Researcher: What is the target, and where does the binder sit?

Modeller: It is an outer membrane beta-barrel domain protein from Arcobacteraceae. The site combines a face of its strands with the partly helical N-terminal stretch. All structures and binding outcomes here are computed predictions, not assay results.

Researcher: The target sequence is: MMKKSLLAFSAVSLLSSIYANDFDTKVYVGATSGKLDGERYNQFGVGYTANTKFDNDILLGFGNSVYYGEVTSNRSATTVDLDLRVGYELLRDLTAYAIGTGVYQYYDNSSATGLGYGGSLEYKFTRNFALEGTYKTVDMEHNSHKYDYDTTNLAVKFSY

The starting design, a three-helix minibinder of 63 residues, is: SRRRRRRHRRLFRRLLRRLEELIDNDDSPETIAEAVITLGLIGQILKKEPELREEFIEFLARI

Co-folded model of the target and the binder:
Amino acid sequence: MMKKSLLAFSAVSLLSSIYANDFDTKVYVGATSGKLDGERYNQFGVGYTANTKFDNDILLGFGNSVYYGEVTSNRSATTVDLDLRVGYELLRDLTAYAIGTGVYQYYDNSSATGLGYGGSLEYKFTRNFALEGTYKTVDMEHNSHKYDYDTTNLAVKFSY
Amino acid sequence: SRRRRRRHRRLFRRLLRRLEELIDNDDSPETIAEAVITLGLIGQILKKEPELREEFIEFLARI
């Protein structure tokens, strides 16, 4: 049920990026150190980004990821991010991004959503591989309960 | 080239079939993760082969 809605939204977002013409898409694997309502835990996951670069070195893009980790020994969280990205190419191989993020999280047999923001640095060390570090801070809410979700992420990205 | 286009078309169709299978599976983190990666790979092919974009839209309308 949740997956079909998420898949449809992700696919439409990808399609929008494709029709923006002249774009670059990378898939990635990554690791996140997350702080969920004061509790720190590690996550592993995958995602993709799709970015379009304009002549003035500004980029617009979209990202989608899924991360999974145990918050405690009996409880795990699955976190899905949908990102809107605005970037600037600092050097030929180095780009900085400002990120707006919408987050869906399944934790403790319930689900929550949130909105947040962050920033990242992407280093393209070959034609096909890049490394990206990202920090985000997200205000999460389930019903009337609010909590913070802050993350530091490192990803290895691939494009063929 | 025609050979490269045929390879991309075959891979694209394989990825669409896989995506359709994943939609019918459970909502486990592993299933969702594979779906996200599959979408990313489809995006890479659609950059290289623009004519497949309509086929992808038709696929999305069907599911």

Each step is compared with the parent, the best design so far. What does D27L do, in the binder loop before helix 2?

Modeller: It is expected to hurt. D27 forms a salt bridge with target K3 and a hydrogen bond to the backbone of target M1. Leucine only rests against K3, so losing those polar links is a likely cost.

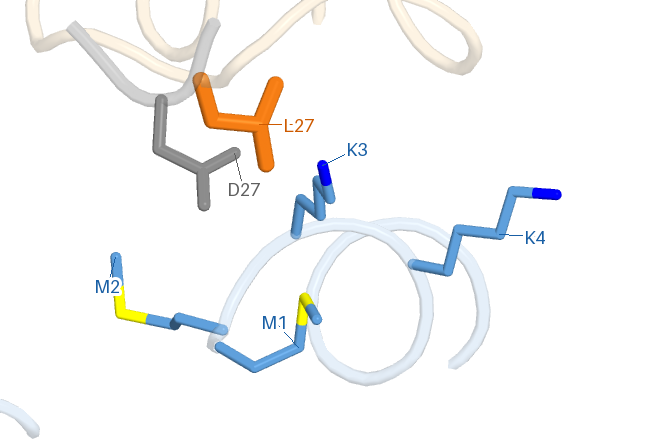
D27L beside target M1, M2, K3 and K4, with the old side chain gray, the new one orange and target residues blue. Each close-up shows one of several predicted models, with close polar atoms joined by dashes; the description keeps to bonds found in a majority of the models.

Researcher: And V36I, in binder helix 2?

Modeller: That edit is computed to be strongly favorable and gives the new parent. Valine lies against target G47, Y48, N64 and V66; isoleucine keeps these and adds S65. Its extra carbon may fill the space over these strands better. The pose also shifts, bringing binder L19 and L39 onto target L6 and binder I32 onto target V80 while giving up target A11 and I18, so the gain may not be purely local.

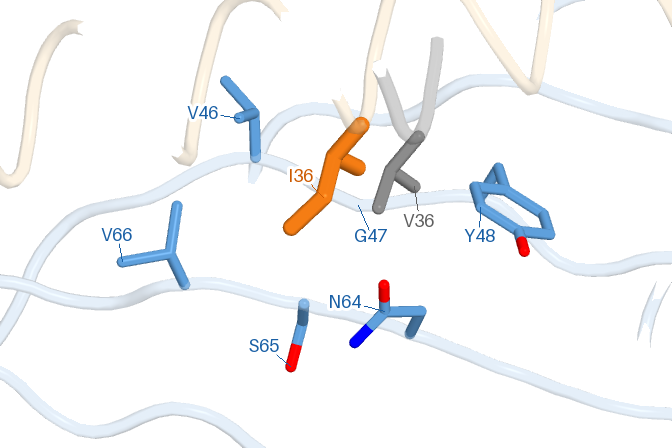
V36I among target G47, Y48, N64, S65 and V66.

Researcher: What about G43A, further along that helix?

Modeller: It is expected to hurt badly. G43 just grazes target F9, F23 and T25, and with alanine the binder cannot be placed reliably. The helix probably passes too close to the target to fit even a methyl group.

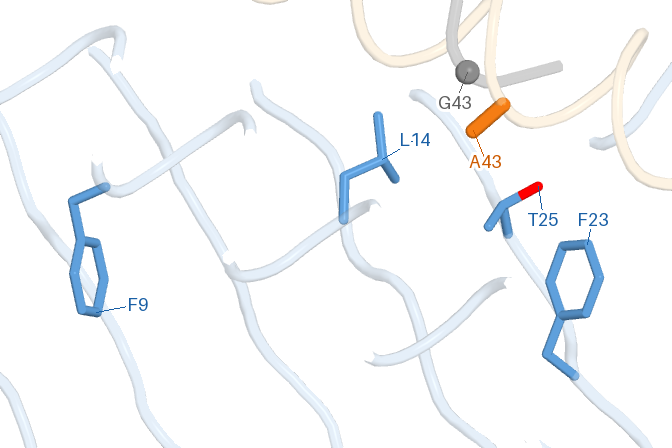
G43A near target F9, L14, F23 and T25.

Researcher: How does L60Y fare in binder helix 3?

Modeller: It is computed to be neutral, so the parent stays. L60 touches target L6 and S10, while tyrosine finds no lasting partner. Those contacts appear dispensable.

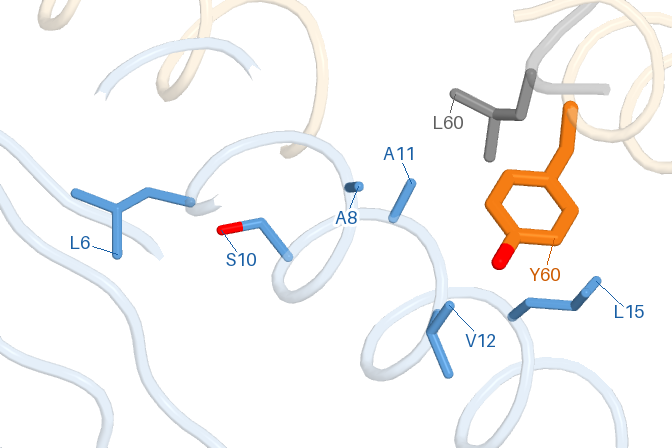
L60Y with target L6, S10, A11 and L15.

Researcher: Back in the binder loop, what about D27Q?

Modeller: Little change is expected. In this parent D27 only brushes target M2. Glutamine reaches target K3 and L7, but the pose shifts and binder K47 loses its salt bridge to target D24. Gains and losses may cancel, and the edit is not kept.

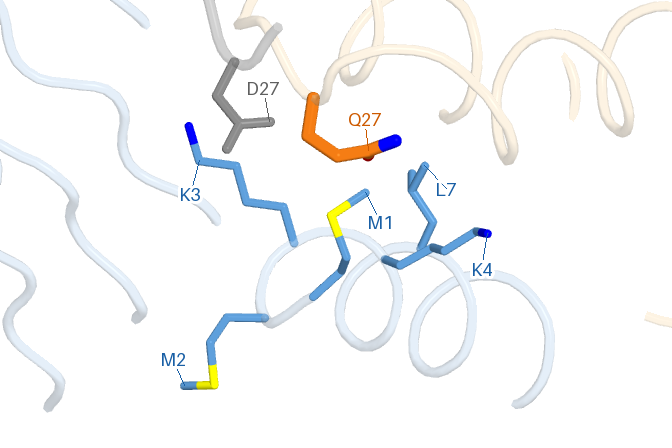
D27Q beside target M2, K3 and L7.

Researcher: What happens with I37F in binder helix 2?

Modeller: It is computed to be unfavorable. I37 sits on target V46, and phenylalanine adds target V27. However, the binder moves and loses contacts with target L6 and V80. The rigid ring may fit this surface less well than a branched chain.

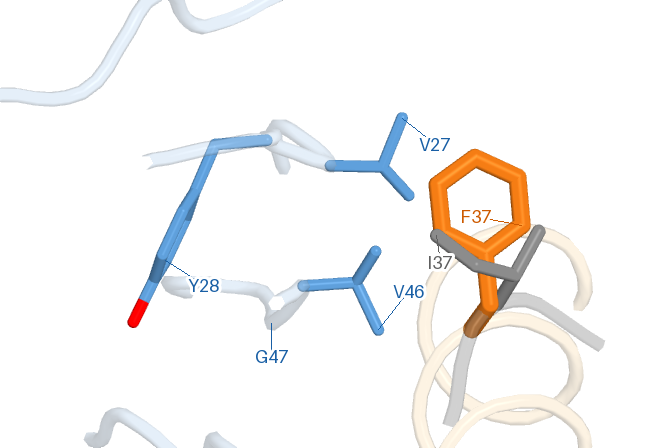
I37F against target V27, Y28, V46 and G47.

Researcher: Suppose the binder takes E34K, I37F, K48D and I63L together?

Modeller: The set is expected to hurt. Binder K48 lies against target Y160 and hydrogen bonds to its backbone; aspartate does neither, and its charge may suit the target's C-terminus poorly. Binder F37 again adds target V27, position 34 stays out of steady contact, and position 63 loses a faint touch on target K3 and L6. Since I37F is unfavorable alone, the cost of K48D is uncertain.

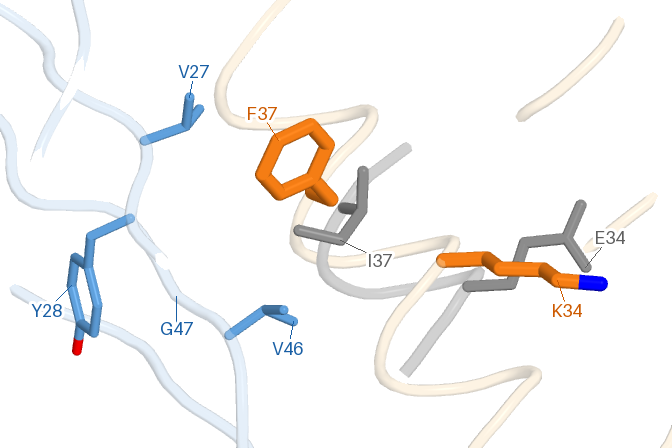
I37F and E34K, with target V27, Y28, V46 and G47.

Researcher: And A33V, in binder helix 2?

Modeller: This is computed to be strongly unfavorable. A33 skims target V46 and V66, and the valine variant has no dependable pose. A branched side chain probably crowds the strands.

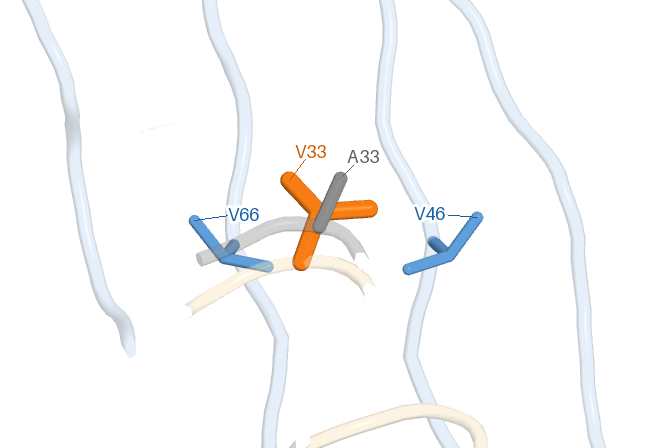
A33V near target V46 and V66.

Researcher: What does R53L do in binder helix 3?

Modeller: It is expected to hurt greatly. Arginine lightly touches target S16, S17 and F23, whereas leucine settles against target L14, S17 and I18. Elsewhere, binder K47 loses its bridge to target D24, binder Q44 leaves target Y160, and binder F56 leaves target F9. Those losses may outweigh the local packing.

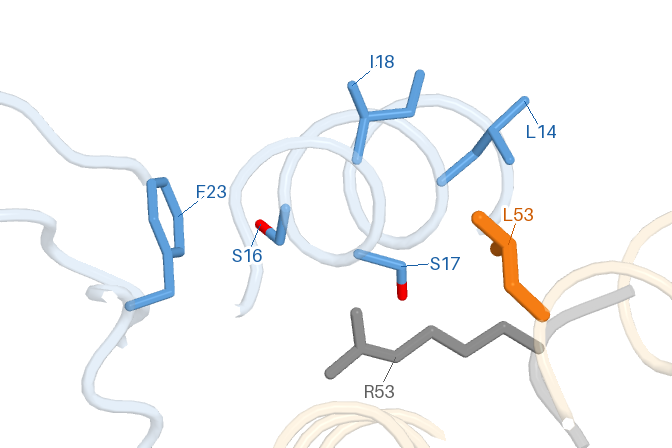
R53L among target L14, S16, S17, I18 and F23.

Researcher: How about I32F, early in binder helix 2?

Modeller: The edit is computed to be highly unfavorable. Phenylalanine keeps isoleucine's contacts with target V66 and V80 and adds target K3, L6 and L7. The pose shifts, binder L19 and L39 come off L6, and the bridge to target D24 breaks. The ring seems to gain neighbors at the expense of the wider fit.

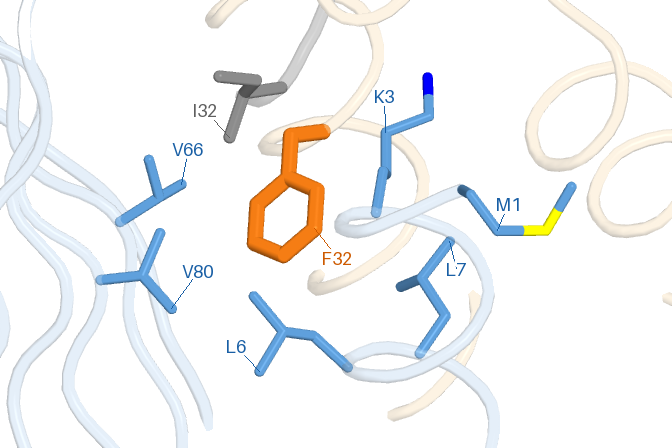
I32F with target K3, L6, L7, V66 and V80.

Researcher: And D27E in the binder loop?

Modeller: It is expected to make little difference and is not kept. Where aspartate grazes target M2, the longer glutamate reaches target M1 and K3, but the shifted binder gives up contacts with target L6 and V80. As with glutamine, this looks like an even trade.

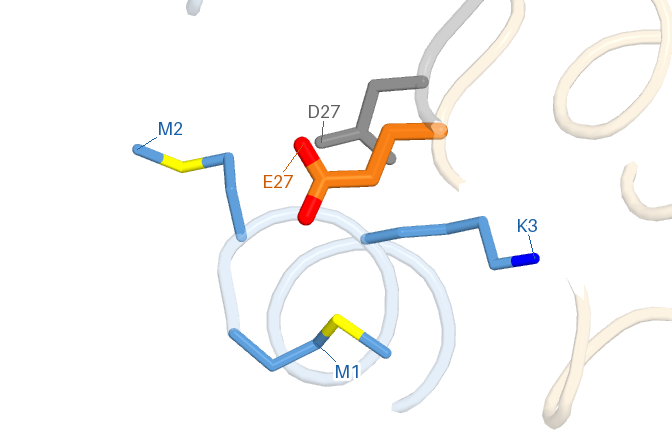
D27E beside target M1, M2 and K3.

Researcher: What about L19F, A33E, Q44F and R53L, spread across the binder's helices?

Modeller: Together they are expected to hurt severely, and no reliable pose emerges. In the parent, Q44 hydrogen bonds to the backbone of target T25 and F158, which a phenylalanine side chain cannot do. Binder L19 rests on target L6, binder A33 seems to have little room, and R53L is already very unfavorable alone. No single edit can be assigned the loss.

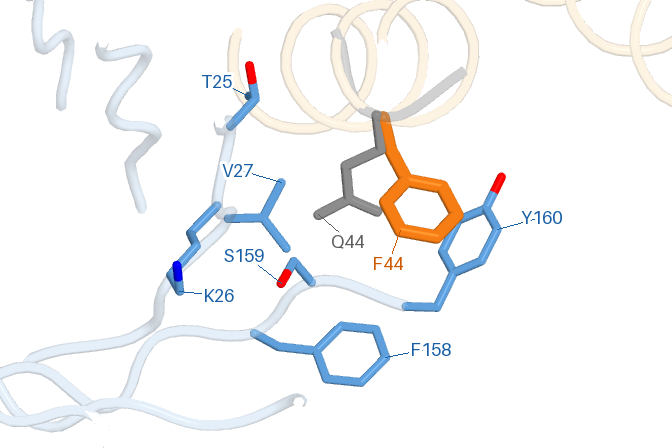
Q44F, with the variant laid onto the parent's pose, near target T25, F158, S159 and Y160.

Researcher: What does I36Y do in binder helix 2?

Modeller: It is computed to be about neutral, so isoleucine stays. Tyrosine keeps target Y48, N64, S65 and V66 and exchanges G47 for V80, which binder I32 loses. This position appears to have room for a larger side chain.

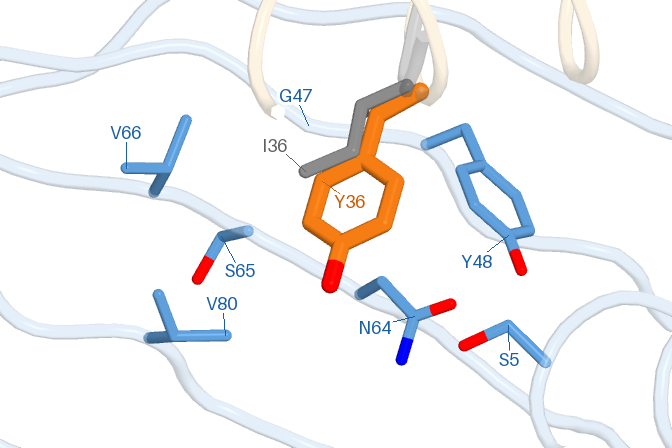
I36Y among target G47, Y48, N64, S65, V66 and V80.

Researcher: And F56E in binder helix 3?

Modeller: It is expected to help, and the variant becomes the parent. Phenylalanine lies against target F9 and S10, while glutamate only skims target S13 and L14. The contacts do not explain the gain.

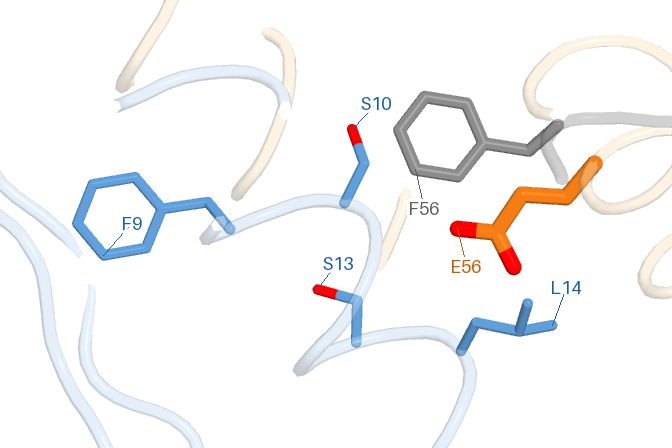
F56E near target F9, S10, S13 and L14.

Researcher: How does L60V fare, one turn along?

Modeller: No real change is expected, and the parent stands. Leucine here touches target S10 and L14. The shorter valine has no steady contact, while binder I36 picks up target V46. Again, position 60 seems tolerant.

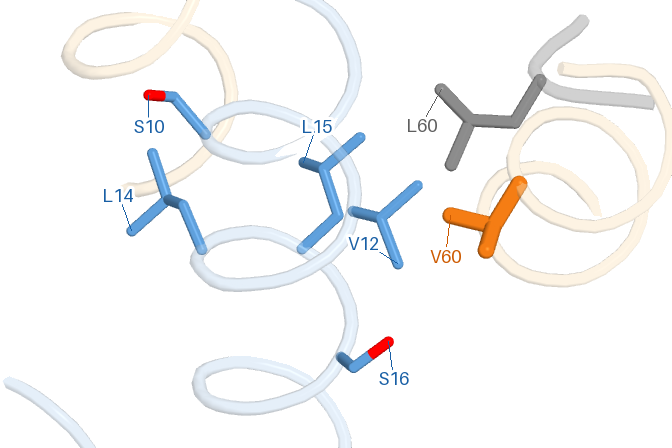
L60V with target S10, V12, L14 and L15.

Researcher: What if the binder takes R4E, L39R, E56F and L60V together?

Modeller: The combination is computed to be favorable and is carried forward, restoring F56. In helix 2, R39 lies against target F9 and Y48 as leucine did; arginine can pair its charged group with aromatic rings, which might contribute. Binder E4 and F56 have no steady target partner, and binder V60 touches target L14. Binder K47 gains a salt bridge to target D22, while binder I36 loses Y48. This step does not isolate the source of the gain.

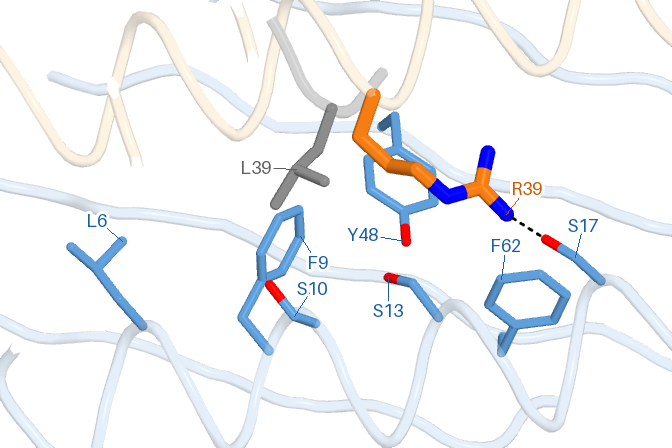
L39R near target F9, S13, Y48 and F62.

Researcher: What about L41F in binder helix 2?

Modeller: It is computed to be neutral and is not kept. Leucine grazes target V27, and phenylalanine covers both target V27 and F158, yet the added contact brings no predicted benefit.

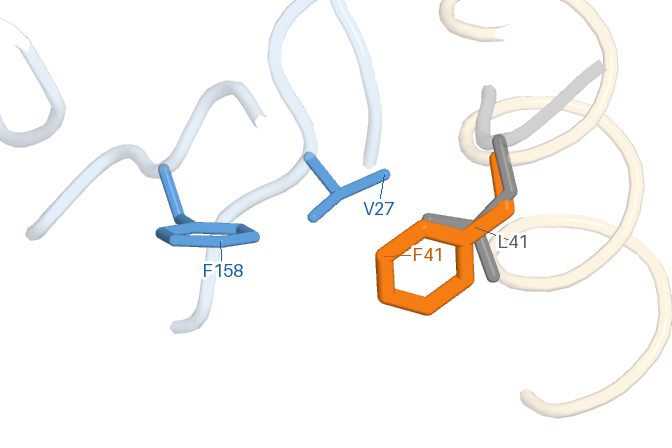
L41F against target V27 and F158.

Researcher: And binder edits D27R, A33M, A35V and F56Q together?

Modeller: They are expected to hurt. R27 trades aspartate's contact with target K3 for a light touch on S5 and L6. Where the alanines made only faint contact, M33 presses on target F44, V46 and V66, and V35 on target F9. Q56 adds hydrogen bonds to target S17 and the L14 backbone, but binder I37 loses target V27. Extra bulk may unsettle helix 2, though the edits cannot be separated.

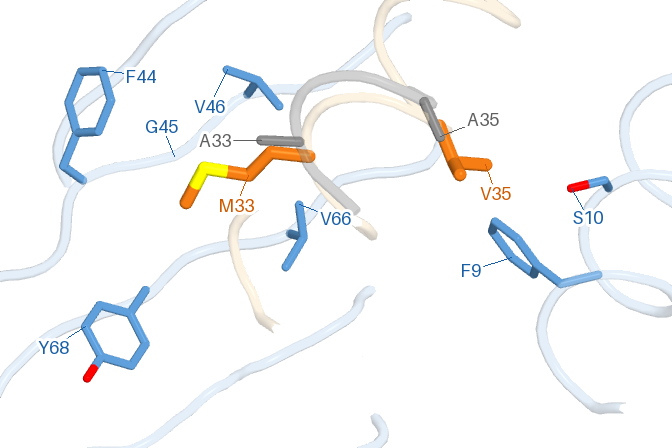
A33M and A35V near target F9, F44, V46 and V66.

Researcher: Which design is best overall?

Modeller: The one carrying R4E, V36I, L39R and L60V. It is computed to be far more favorable than the start, with a confidently predicted interface. Its sequence is: SRRERRRHRRLFRRLLRRLEELIDNDDSPETIAEAIITRGLIGQILKKEPELREEFIEFVARI

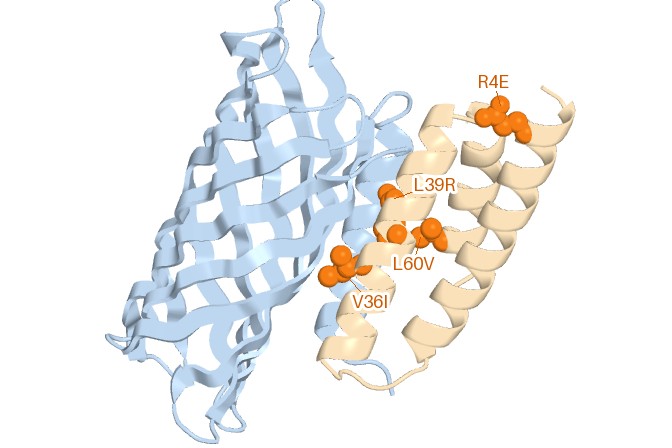
The whole final complex, with the target pale blue, the binder pale orange and side chains that differ from the start as orange spheres.

Researcher: What does this target want from a binder?

Modeller: The predictions favor helix 2 lying close along the strands, with binder P29 on target Y68 and T78, and branched hydrophobic side chains at binder 32, 36 and 37 covering the patch around target V27, V46, V66 and V80. Position 36 does better with isoleucine than valine and tolerates tyrosine. Arginine fits at binder 39 beside target F9 and Y48, though its own contribution is unresolved.

The favored design holds the helix's far end with polar side chains: binder Q44 bonds to the backbone of target T25 and F158, binder K47 pairs with target D22 and D24, and binder K48 bonds to the backbone of target Y160. In helix 3, the predictions favor keeping R53, which ends up bonded to the backbone of target N21, while position 60 is permissive.

They also favor keeping binder G43 and A33 small, and avoiding phenylalanine at 32 and 37 and leucine at 27 and 53. Extra local contact is a poor guide when it disturbs the rest of the interface.